Target: sulfhydrogenase subunit gamma from Pseudomonadota.

Target sequence: MQHSSTYRMRVKKNIRVTAPDCADTVNLLALEPVYGETLQPFMPGQFVRIGIPKLNEPAPGYFAIASCPERPDSYEFFVKNAGPLSAYLCDINEGTELEIEGPMGKGFDLSAFKGSDVYLVGVGTGIAPLRTVWQDIIHHREDYGKVTIYAGFLTSMHQLLTDELEELSRHDIEVSVTLEIGHESWDGPIGYVQHALEADAPDGTNAVACLAGMSAMVDACTETLQNLGFNDDRILLNH

Starting minibinder sequence: MKIRLYNDDLSEEELLDAADERALDLIVNEGLSPSEQVDIYADDDGAAVIETNDDSLDTDDGDEIDIYI

All structures and binding effects here are computational predictions, with no experimental measurement behind them.

## Design 1: D20E

Binder D20, in the first helix, forms a salt bridge with target R49 and hydrogen-bonds to target Y62. With D20E, the design ranks far worse than the start. Glutamate keeps the salt bridge but lies against target P60 instead of Y62, suggesting that length matters as well as charge.

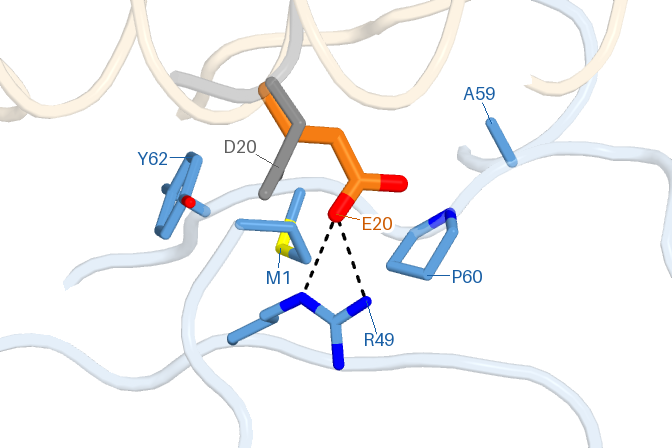
D20E near target R49, P60 and Y62, with the old side chain gray, the new one orange and target residues blue. Here and below, any dashes link polar atoms that lie close in one sampled model; the text counts only contacts that most of the models share.

## Design 2: A23E, E36P

Binder A23 grazes target Y62, while binder E36 makes a backbone hydrogen bond with target A64. Together, A23E and E36P are expected to reduce affinity sharply. No reliable pose emerges. Proline cannot donate a backbone hydrogen bond and glutamate may crowd Y62, so either could be responsible.

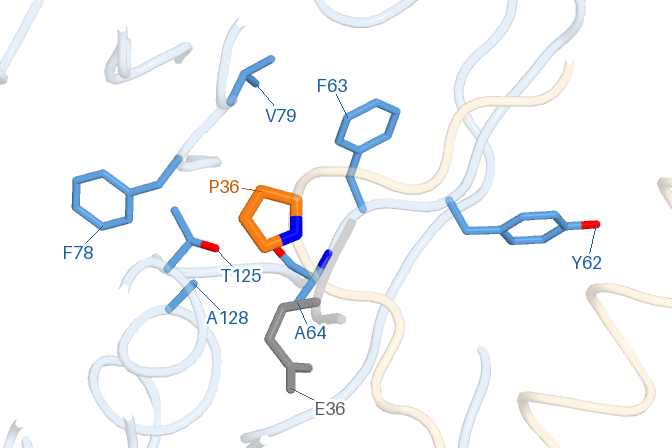
E36P with target F63, A64 and T125.

## Design 3: D54L

D54L replaces a binder loop residue that only brushes target K80 and M214. The ranking hardly moves, and the start remains the running best. Leucine just reaches M214, probably burying too little surface to matter.

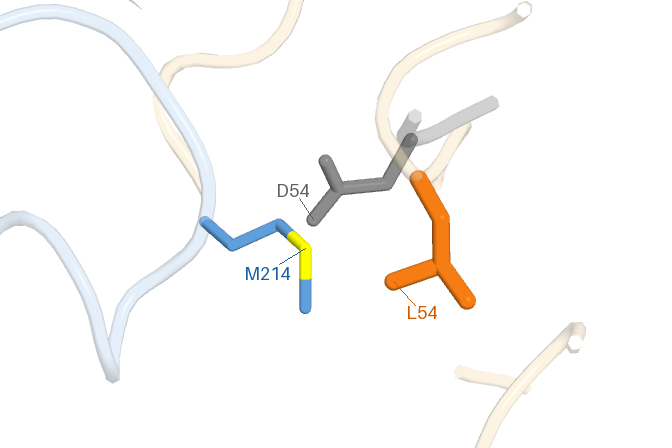
D54L with target M214.

## Design 4: D20E, Q37Y

D20E returns alongside Q37Y. Binder Q37 rests against target F63, V79 and K80 and hydrogen-bonds to S86 and the K80 backbone. This pair ranks far worse. Tyrosine contacts target F63, K80 and A82 without those hydrogen bonds, but D20E is damaging alone, so the cost of Q37Y is unclear.

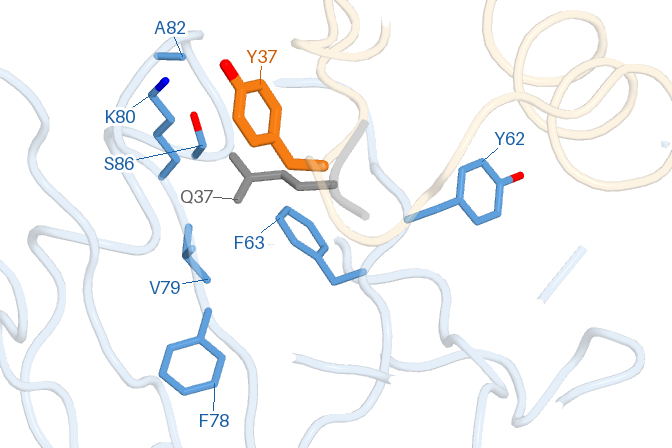
Q37Y with target F63, K80, A82 and S86.

## Design 5: I40L, D54N

Binder I40 lies against target Y62, and binder D54 sits at the interface's edge. I40L with D54N leaves predicted affinity about the same, and neither is kept. Both new side chains touch the target only lightly, consistent with conservative changes at peripheral positions.

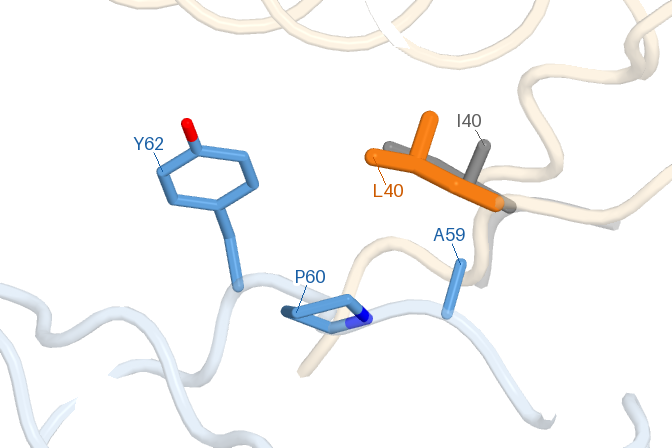
I40L with target A59, P60 and Y62.

## Design 6: I27T, E36D, I40K

Binder I27 covers target F47 and Y62, binder E36 meets target A64, T125 and G126, and binder I40 touches Y62. Combining I27T, E36D and I40K ranks far worse, and the binder cannot be placed with confidence. Losing hydrophobic cover over the aromatic rings is a plausible cause, though no substitution is isolated.

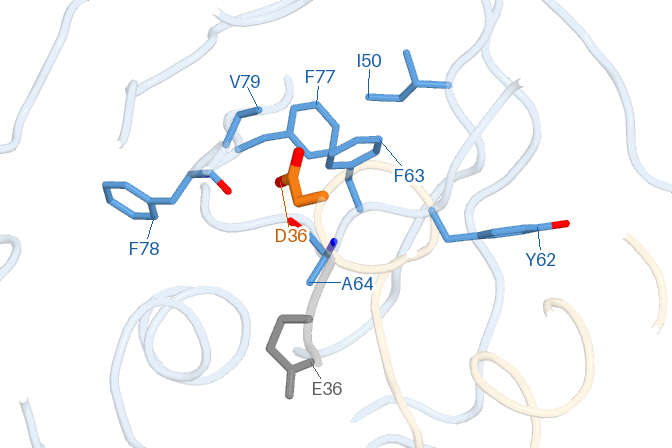
E36D with target Y62, F63 and A64.

## Design 7: E12Y, D20W

E12Y removes a binder charge near the like-charged target E57, and D20W replaces the partner of target R49 and Y62. The combination is expected to reduce affinity greatly. There is no dependable pose to inspect, but tryptophan cannot form the R49 salt bridge, which may outweigh any relief of repulsion.

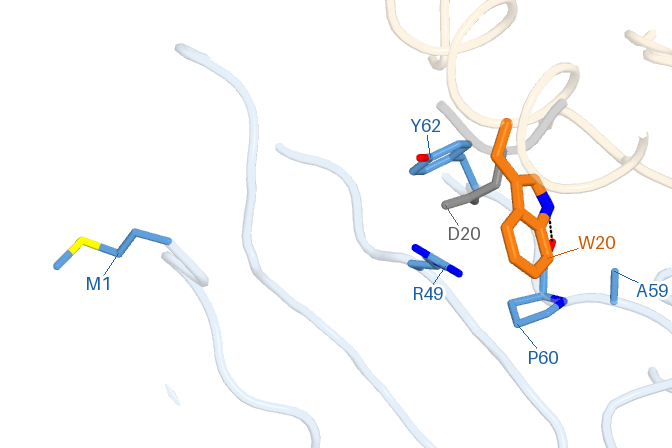
D20W with target R49, P60 and Y62.

## Design 8: N29L, E36Y, D39Y

Binder N29 has no lasting target contact, binder E36 bonds to target A64, and binder D39 hydrogen-bonds to target L85 and S86. With N29L, E36Y and D39Y, the design ranks far worse. Its placement is uncertain, perhaps because the tyrosines are too bulky for sites close to the target backbone.

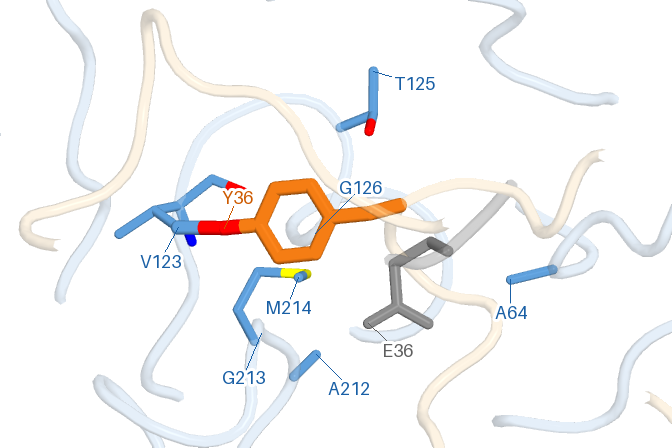
E36Y with target A64, T125 and G213.

## Design 9: D39Q

Binder D39 sits against target G83 and hydrogen-bonds to L85 and S86 at the start of a target helix. D39Q ranks better and becomes the running best. Glutamine keeps those bonds and adds one to the target A82 backbone. Its longer reach and ability to donate as well as accept hydrogen bonds likely help, even though binder Q37 loses its bond to S86.

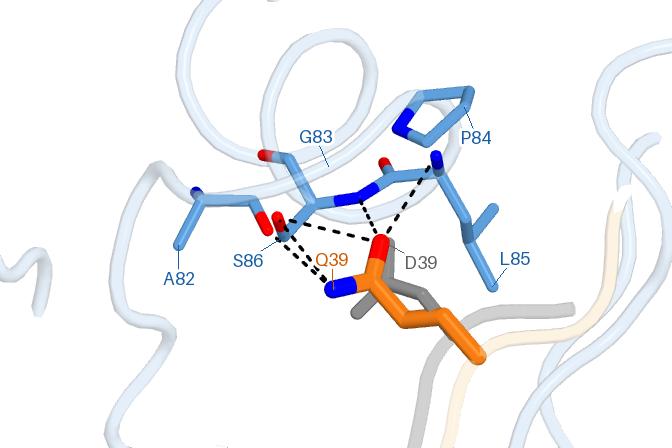
D39Q with target A82, G83, L85 and S86.

## Design 10: I27E, Q37G, L57F

In the running best, binder I27 contacts target F47 and Y62, binder Q37 meets target F63 and K80, and binder L57 touches target L154 and I181. I27E, Q37G and L57F together rank far worse, with no trustworthy pose. A charge on the aromatic patch and the loss of the Q37 side chain are both possible causes.

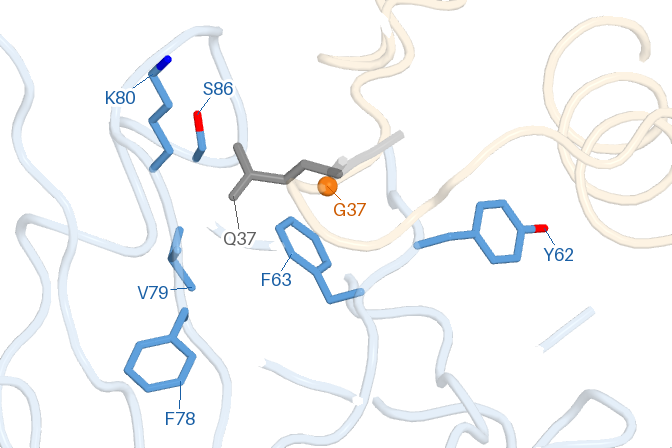
Q37G with target F63, V79 and K80.

## Design 11: L24Y

Binder L24 leans on target F47, Y62 and M104. L24Y is expected to leave affinity essentially unchanged and is not carried forward. Tyrosine retains Y62 and M104 while trading F47 for target H3, apparently an even exchange.

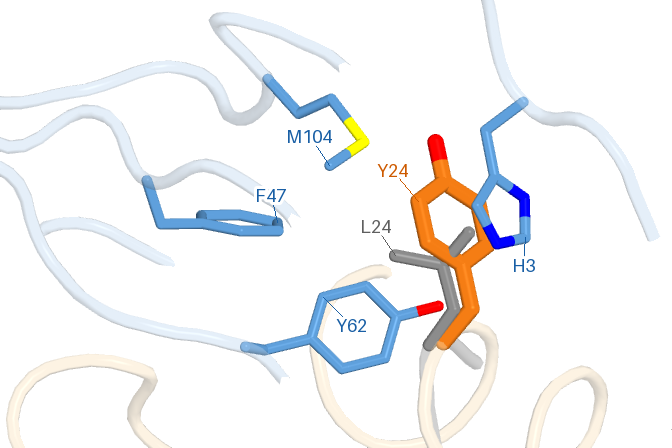
L24Y with target H3, F47, Y62 and M104.

## Design 12: E21K, N53E

Binder E21 makes no persistent target contact, and binder N53 skims target K80 and A82. E21K with N53E is expected to enhance affinity, and both join D39Q in the running best. E53 forms a salt bridge with K80, and binder P34 settles against target N238 and H239. As K21 still has no steady partner, the salt bridge is the likelier explanation, but neither substitution is tested alone.

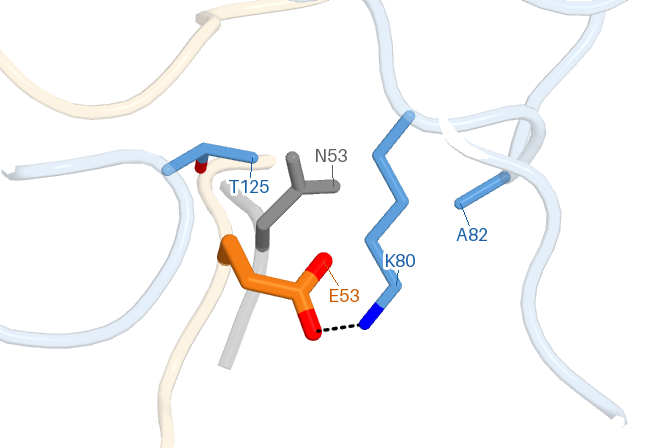
N53E with target K80, A82 and T125.

## Design 13: A23S, E53D, D58G

Binder A23 lightly touches target Y62, binder E53 pairs with target K80, and binder D58 has no stable contact. The design carrying A23S, E53D and D58G ranks far worse. S23 contacts Y62, D53 keeps the salt bridge but loses its packing against K80, and binder S35 loses a hydrogen bond to target N238. These modest changes do not clearly explain so large a drop.

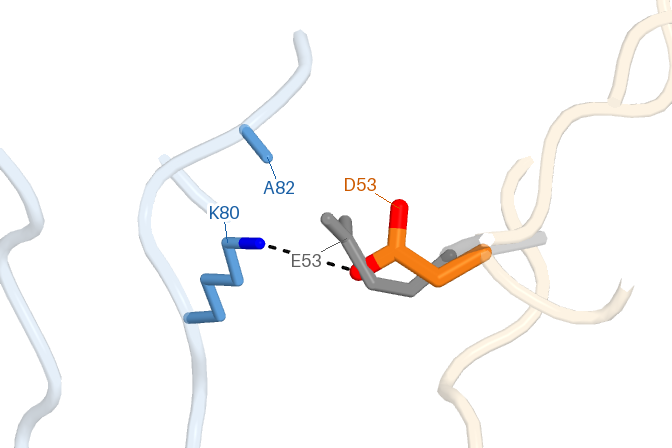
E53D with target K80 and A82.

## Design 14: L24K, V28L, E36H

Binder L24 contacts target F47, Y62 and M104, binder V28 has no regular partner, and binder E36 now hydrogen-bonds to target T125. With L24K, V28L and E36H, the design ranks better, and all three enter the running best.

K24 still lies along Y62 and M104 and adds a salt bridge to target E101. L28 reaches F47, which position 24 gives up, and H36 rests against target G213. The gain may come from adding a charge pair while keeping the aromatic patch covered, though the contributions cannot be separated.

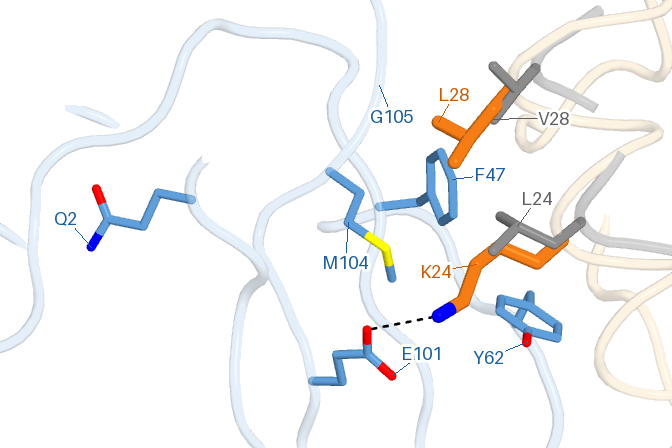
L24K and V28L with target F47, Y62, E101 and M104.

## Design 15: I27M

I27M changes the binder residue spanning target F47 and Y62. It ranks about level with the running best and is not kept. Methionine touches the same rings, suggesting that another hydrophobic side chain of similar size can serve here.

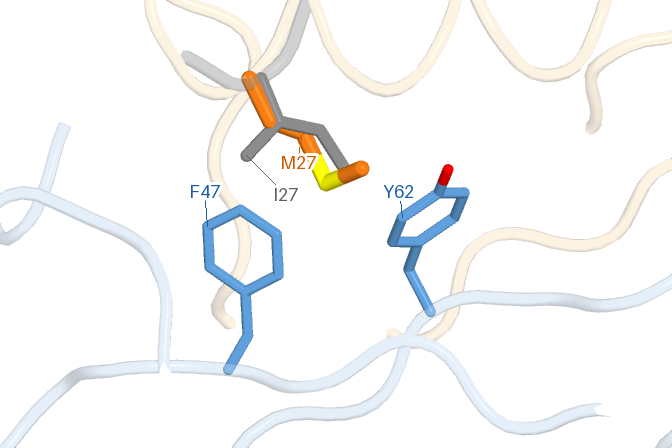
I27M with target F47 and Y62.

## Design 16: V38I, Q39V, I40Y

Binder V38 pairs backbone to backbone with target Y62, binder Q39 bonds to target A82, L85 and S86, and binder I40 touches target A59. V38I, Q39V and I40Y together are expected to reduce affinity substantially. I38 preserves the pairing and Y40 gains a hydrogen bond to target R49, but V39 makes none of glutamine's hydrogen bonds. That loss is the likeliest cause, although it is not isolated.

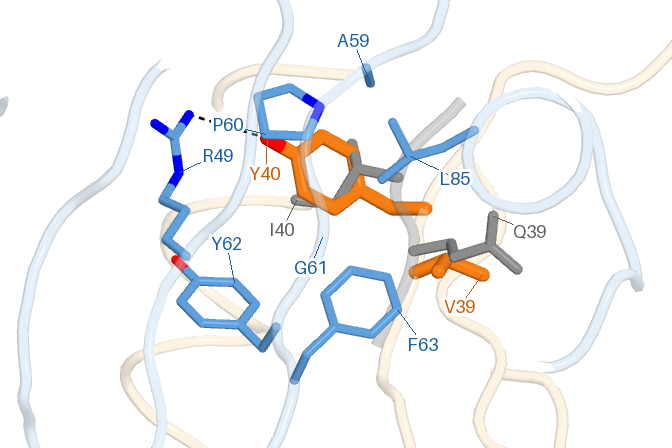
Q39V and I40Y with target R49, A59, Y62 and L85.

## Design 17: Q37I, Y41M

Binder Q37 lies against target F63 and bonds to the K80 backbone, while binder Y41 rests on target P84. Q37I with Y41M ranks far worse. I37 only grazes target Y62, M41 has no lasting contact, and binder P34 and Q39 lose interactions too. Either substitution, or both, may unseat this stretch of the binder.

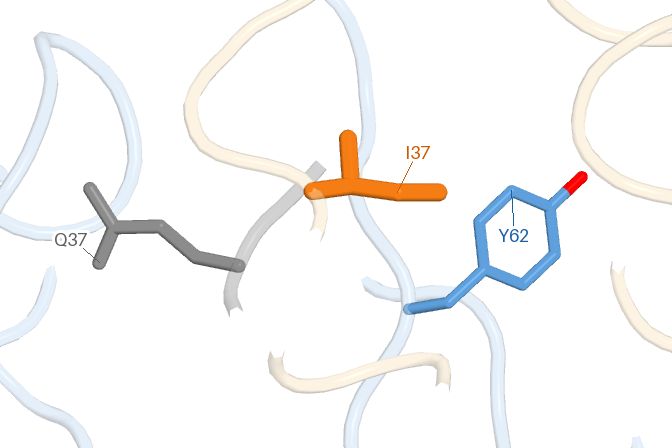
Q37I with target Y62.

## The overall best design

Design 14 is the overall best. It carries E21K, L24K, V28L, E36H, D39Q and N53E, ranks far better than the start, and has a confidently predicted interface.

Final sequence: MKIRLYNDDLSEEELLDAADKRAKDLILNEGLSPSHQVQIYADDDGAAVIETEDDSLDTDDGDEIDIYI

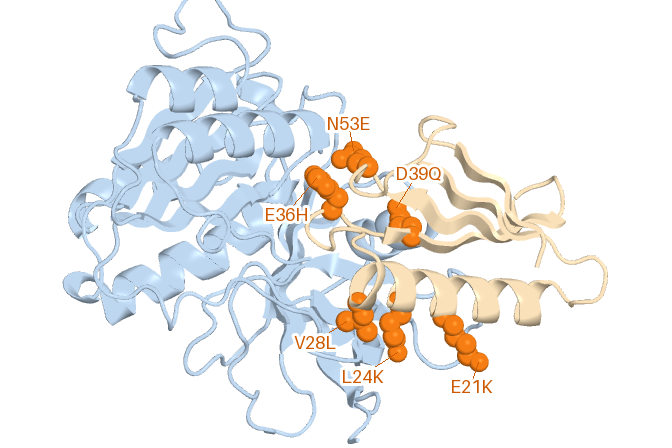
The final complex, with the target pale blue, the binder pale orange and side chains that differ from the start as orange spheres.

## What this target wants

The predictions favor a binder strand that pairs with the target Y62 backbone through V38, flanked by glutamines. Binder Q37 bonds to the target K80 backbone, and binder Q39 reaches target A82, L85 and S86. D39Q is the only improvement traced to a single substitution.

On the binder helix, they favor aspartate at 20 for target R49 and Y62, and hydrophobic side chains at 27 and 28 over target F47. Long charged side chains also feature in the better designs, with binder K24 facing target E101 and binder E53 facing target K80. Histidine is accommodated at binder position 36, while position 54 appears permissive.

The predictions argue against lengthening binder D20, even to glutamate. With less certainty, because these changes come in combinations, they also disfavor polar residues at binder position 27, replacing Q37, valine or tyrosine at 39, shortening E53, and proline, aspartate or tyrosine at 36.